# Minibinder variants against a bacterial DUF433 domain-containing protein

The target is a bacterial DUF433 domain-containing protein.

Target sequence: MSTDKTKAKSWVQTSAGVCGGEPCIRNTRHTVSGLVEWKKLGLSDDRILEHHPDLTLADLEVAWAYYASHREDIERALQDLEDI

Starting binder: QYSRQEVAERALAVLGDDDRMQKKFAKYFRKSSKSAAAALREFFEKHRDSMSERTRRALEELVRRVAQ

Predicted starting complex, target first:
Amino acid sequence: MSTDKTKAKSWVQTSAGVCGGEPCIRNTRHTVSGLVEWKKLGLSDDRILEHHPDLTLADLEVAWAYYASHREDIERALQDLEDI
Amino acid sequence: QYSRQEVAERALAVLGDDDRMQKKFAKYFRKSSKSAAAALREFFEKHRDSMSERTRRALEELVRRVAQ
Repeated sequence: MSTDKTKAKSWVQTSAGVCGGEPCIRNTRHTVSGLVEWKKLGLSDDRILEHHPDLTLADLEVAWAYYASHREDIERALQDLEDI
Repeated sequence: QYSRQEVAERALAVLGDDDRMQKKFAKYFRKSSKSAAAALREFFEKHRDSMSERTRRALEELVRRVAQ
């Protein structure tokens, strides 16, 4: 059995009862869409990590790779937020 | 004096325990053509009643500091 499935599942989770079903990093409440918003505001990985002490650089790299391969899904989640 | 990015970073930090509010702020702030101070104040005034008292006070203080 490949460990790739276990590693991928433990890194980004999309369970309906977690983060409203949005993809989030490991068992944290940090959604990939939320991290993408920090990035879109121009913050570097280092600045993002400063404010997420339970995340590592590896976690951000996984989030960015997930975003790159699931861009439409993440963008749809961001569009579903109510505008101000 | 705060740059636009510094304002965003500090506001996101204040909203740190509210993922939905952080996302709403980030989306609004990224798309606004207003100054950093004006955008932050507008967001605060719109959402102040949806924040915990601790978050509301912290964000209100940031609004004042950024406006100086």

All structures and effects on binding described here are computed, not measured.

## The hydrophobic patch around target L41

The first variant, A8S/L12N, changes two residues in binder helix 1: A8 rests on target L41, and L12 lies against target W38 and L41. For this pair, predicted binding is far lower than for the starting design, which remains the running best. No reliable complex emerges. Polar side chains probably suit this greasy patch poorly, though the two mutations cannot be judged separately.

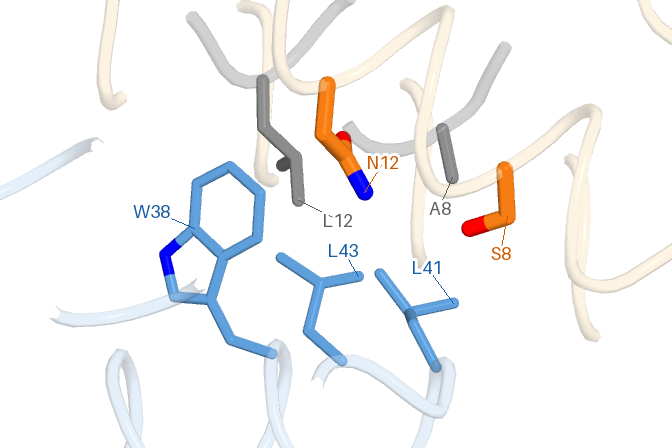
A8S/L12N beside target W38, L41 and L43, with old side chains in gray, new ones in orange and the target's in blue. Dashes in these pictures mark polar contacts in a single prediction; the text follows the consensus of the predictions, so the two can differ.

Binder A26, in helix 2, sits against target E37 and L41. If A26K is made, the binder is expected to bind far worse. It finds no convincing placement, which suggests that lysine is too long for this spot despite the acid nearby.

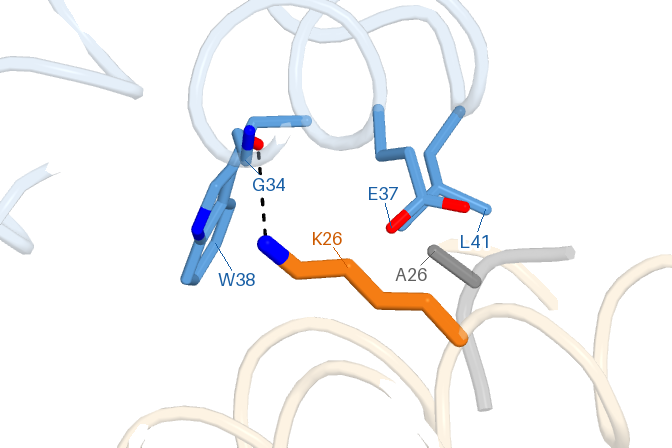
A26K with target G34, E37, W38 and L41.

## Target T31 to G34, and the binder's outer surface

K23R replaces a helix 2 lysine that forms a salt bridge with target E22, hydrogen bonds to T31 and S33, and leans on S33, G34 and L81. Predicted binding is about equal to that of the running best, so lysine stays. Arginine lies against target T31 and G34 in a shifted pose. Binder L12 gains target H51 and H52 while binder E9 loses H51, so gains and losses may cancel.

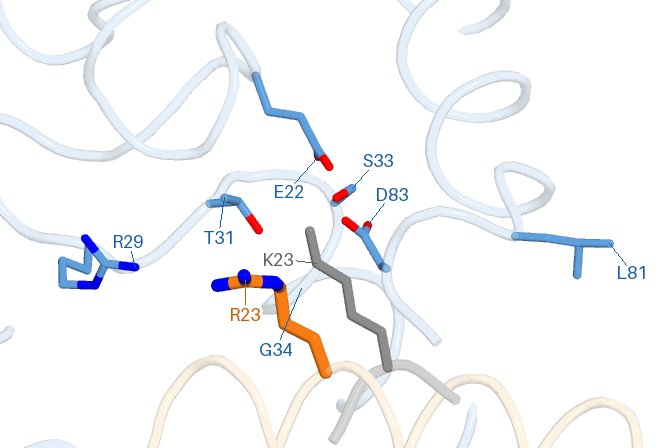
K23R among target E22, T31, S33, G34 and L81.

Binder R65, in helix 4, has no lasting contact with the target. The R65A variant should bind about as well as the running best, by prediction, and is not kept. Alanine makes no steady contact either, as befits a position outside the interface.

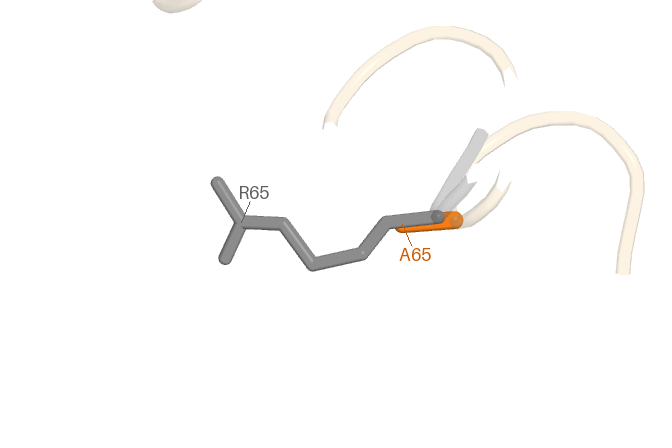
R65A, with no target residue close enough to draw.

## The face from target E37 to H51

A26H returns to the binder alanine that touches target E37 and L41. Compared with the running best, its computed binding is far worse. Again there is no dependable pose. Histidine and lysine differ chemically but are both much larger than alanine, so crowding is the likely cause.

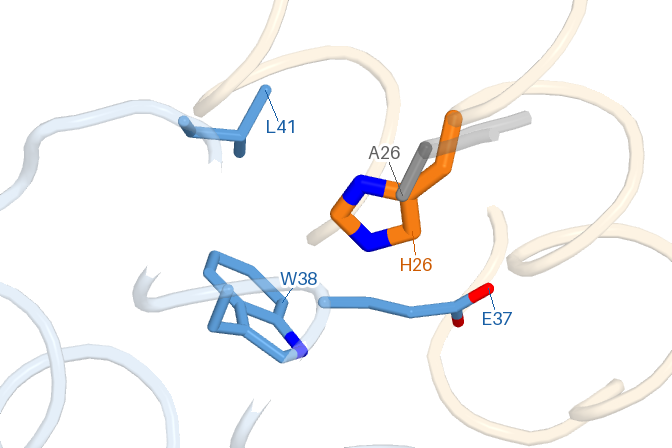
A26H beside target E37, W38 and L41.

Binder E9, in helix 1, pairs with target R47, hydrogen bonds to H51, and lies along both of them and L43. With E9D in place, predicted binding falls. Aspartate retains the salt bridge and hydrogen bond but loses the packing, so glutamate's extra methylene appears to matter even when charge is conserved.

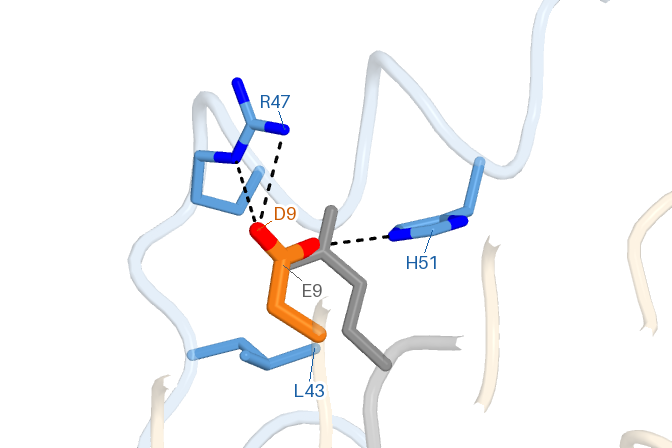
E9D with target L43, R47 and H51.

K24H/R30M changes two basic residues in helix 2. Binder K24 pairs with target E82, while binder R30 pairs with target E37 and rests against the like-charged K40. For this variant, modelled binding is lower. H24 now touches target L81, and M30 touches target K40 and L41. That packing apparently fails to repay two lost salt bridges, though either mutation could be responsible.

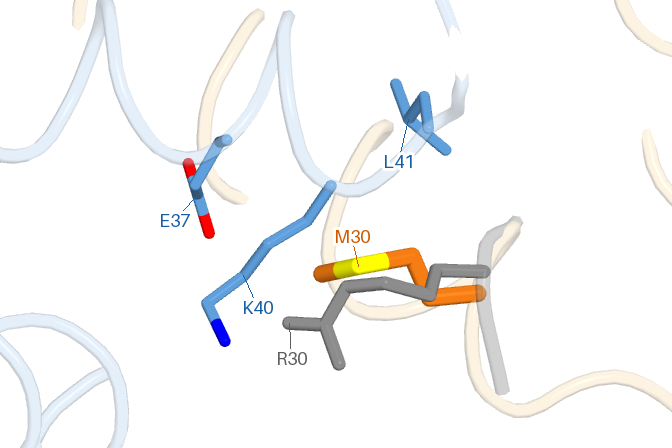
R30M near target E37, K40 and L41.

## Helix 2 and the target's C-terminal stretch

Binder K27 hydrogen bonds to the backbone of target L78 and L81 and forms a salt bridge with D83. If K27V is made, the binder is predicted to bind better, and this becomes the running best. Valine settles against target E37 and E82, and binder K31 gains a salt bridge to E82. A compact side chain may let the helix seat more snugly.

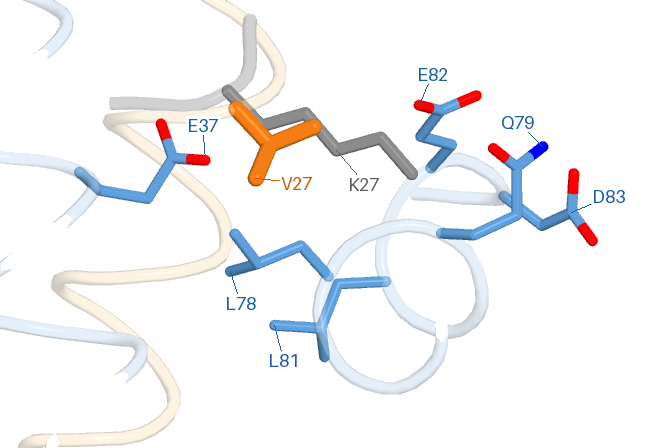
K27V among target E37, L78, L81, E82 and D83.

On that background, K23A trims the binder lysine that reaches target E22, T31, S33, G34 and L81. Predicted binding is far worse than that of the running best. Alanine keeps only L81, and binder D19 loses its hold on target T31. A methyl group probably leaves too much of this site unfilled.

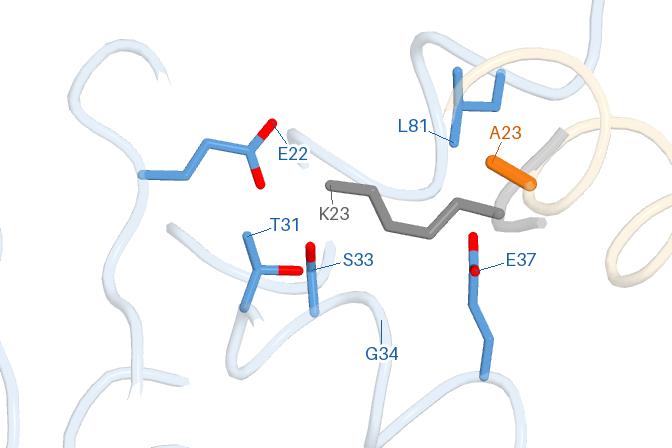
K23A with target E22, T31, S33, G34 and L81.

## Around target W38, I84 and L43

L12W/D19V alters binder L12, which covers target W38 and L41, and binder D19, which hydrogen bonds to target T31. This variant is expected to bind far less tightly than the running best. It yields no trustworthy structure. Tryptophan may be too bulky, and valine's side chain cannot make the hydrogen bond; either could account for the loss.

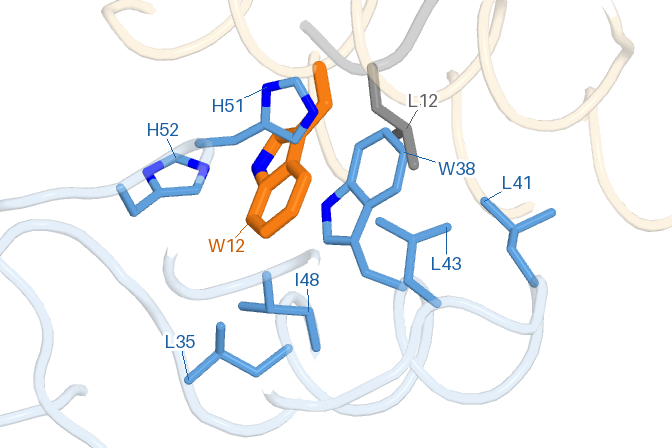
L12W among target W38, L41, L43, H51 and H52.

Y28F/E61D makes conservative changes in binder helices 2 and 4, at positions with no steady target contact in the running best. Its computed binding is judged worse. Neither new residue engages the target, and the contacts do not explain the drop.

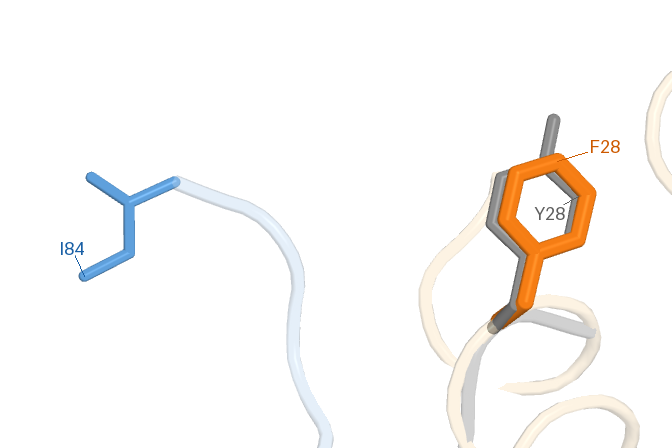
Y28F near target I84.

E9W replaces the binder glutamate that meets target L43, R47 and H51. With tryptophan in place, predicted binding falls steeply, and no clear binding mode remains. The large neutral ring cannot form the salt bridge to target R47 and may not fit. Taken with E9D, this suggests that both charge and shape count.

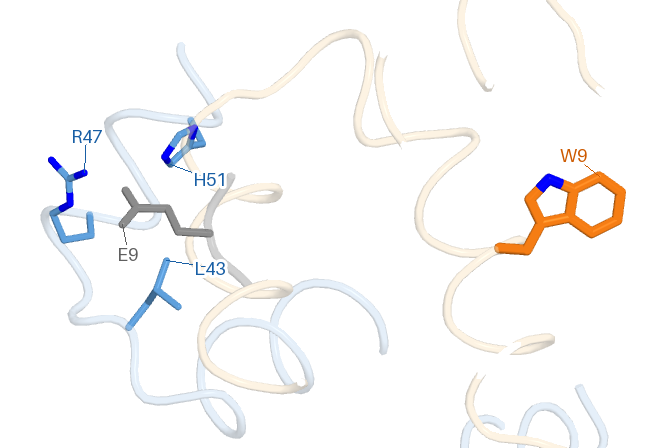
E9W laid onto the earlier design's pose, with target L43, R47 and H51.

In Q5L/K24I, the outgoing binder Q5 only grazes target L41, G42 and L43, while binder K24 by now rests on target L81 and I84. For this pair, predicted binding is higher, and both join K27V in the running best. L5 sits on target G42 and L43, and binder I24 and H47 both touch target I84. Nonpolar side chains plausibly suit these two hydrophobic edges, although neither mutation is tested alone.

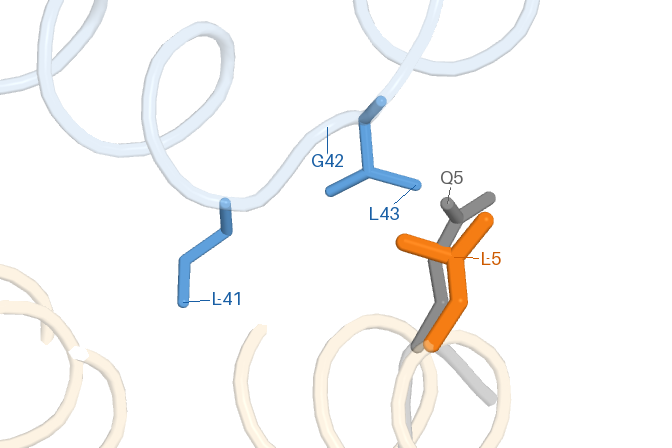
Q5L beside target L41, G42 and L43.

## Helix 2 across target G34 and E37

A26G/D49G removes the binder methyl group that faces target E37 and L41, along with a helix 3 aspartate that has no stable target contact. If both changes are made, the binder is predicted to bind better, and both are carried forward. G26 hardly brushes the target and G49 stays clear, but binder Q22, K23 and I24 gain contacts with target W38, L78 and L81, respectively. Glycine may let helix 2 approach more closely, consistent with A26K and A26H, though D49G could contribute.

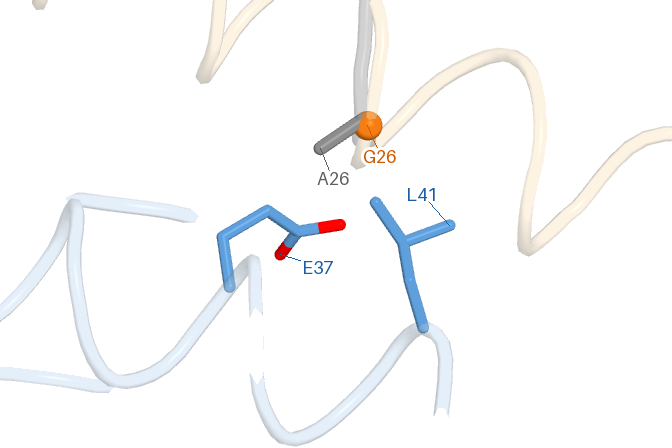
A26G opposite target E37 and L41.

K23T/F29Y exchanges the binder lysine bonded to target E22, T31 and S33, and a binder phenylalanine that skims target L41. Predicted binding is about equal to that of the running best, which stands. T23 gives up those polar bonds but fits against target G34, E37 and L81, while Y29 still only skims L41. Lysine, arginine and threonine all touch target G34 and alanine does not, so filling that space may matter more than charge.

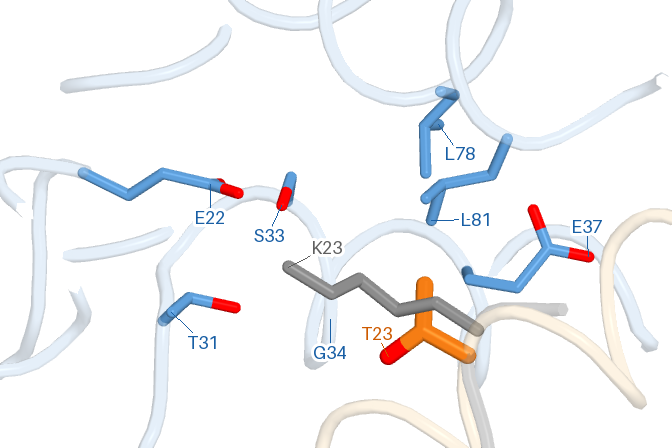
K23T among target E22, T31, S33, G34, E37 and L81.

Binder V27 now lies against target L78 and E82, with a backbone hydrogen bond to E37. The V27R variant is expected to bind far less tightly than the running best. Arginine keeps the backbone bond but moves to target Q79, while binder I24 and K31 lose their packing on target I84 and E82. As with the original lysine, a long basic chain seems to fit less well than valine.

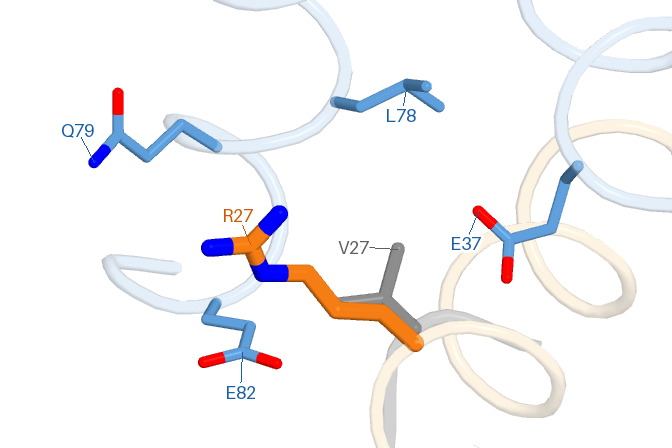
V27R with target E37, L78, Q79 and E82.

## The rim from target K40 to L43

A8R/R30M changes binder A8, now in slight contact with target L41, and binder R30, the partner of target E37. Against the running best, its computed binding is far worse, with no credible pose. Arginine may crowd the hydrophobic patch, and methionine cannot form the salt bridge. Both variants carrying R30M lose ground, but neither isolates it.

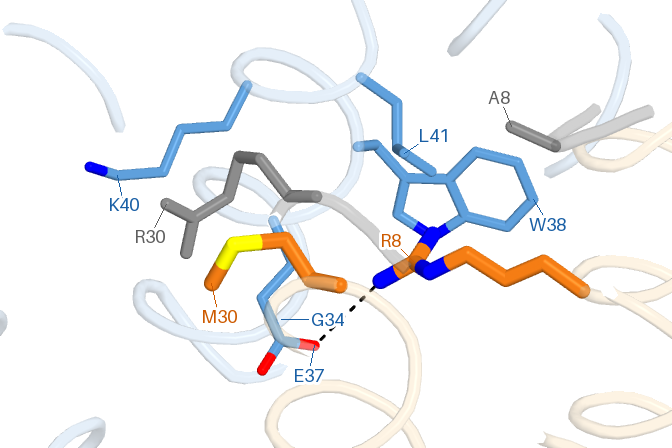
A8R/R30M near target E37, W38, K40 and L41.

L5F/F29Y enlarges binder L5, which lies on target G42 and L43, and binder F29, at the fringe of target L41. With both in place, predicted binding stays about level, and neither is kept. F5 covers the same residues as leucine and Y29 remains marginal, so this rim seems to tolerate extra bulk without rewarding it.

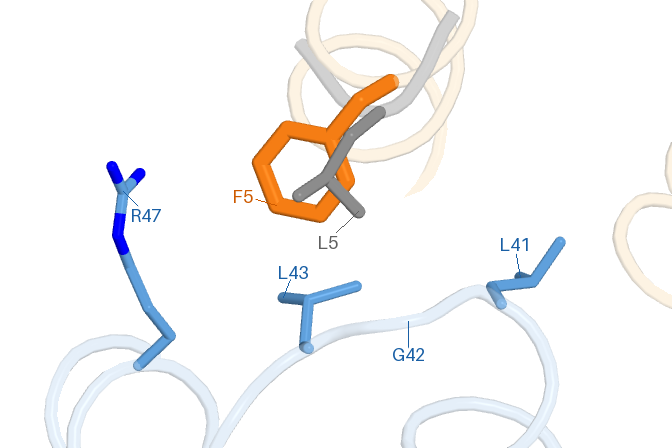
L5F beside target L41, G42, L43 and R47.

## The whole interface

The best design overall carries Q5L/K24I/A26G/K27V/D49G. It is predicted to bind far better than the start, with a confidently modelled interface.

Final binder: QYSRLEVAERALAVLGDDDRMQKIFGVYFRKSSKSAAAALREFFEKHRGSMSERTRRALEELVRRVAQ

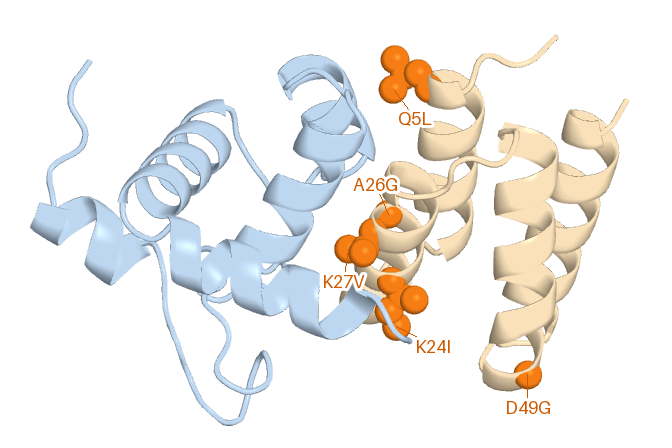
The final complex, with the target in pale blue, the binder in pale orange and side chains that differ from the start as orange spheres.

The predictions favor a binder whose first two helices carry most of the interface. On helix 1, they favor a hydrophobic residue at position 5 against target G42 and L43, leucine at 12 over target W38 and L41, and glutamate at 9 reaching target R47 and H51. Alanine at 8 is worth keeping, though positions 5, 8 and 12 change only in double mutants.

On helix 2, they favor enough side chain at 23 to reach target G34, very little at 26, and a compact valine at 27 against target L78 and E82. Isoleucine at 24 appears to suit target L81 and I84. Around this core, binder D19, R30 and K31 make polar contacts with target T31, E37 and E82, respectively, and binder K46 and H47, in helix 3, hydrogen bond to the backbone of target I84.

The predictions argue against bulk at binder position 26, long basic side chains at 27, alanine at 23, and a shorter acid or large aromatic at 9. Less certainly, they disfavor polar or oversized residues facing target W38 and L41, and the loss of binder R30's salt bridge to target E37.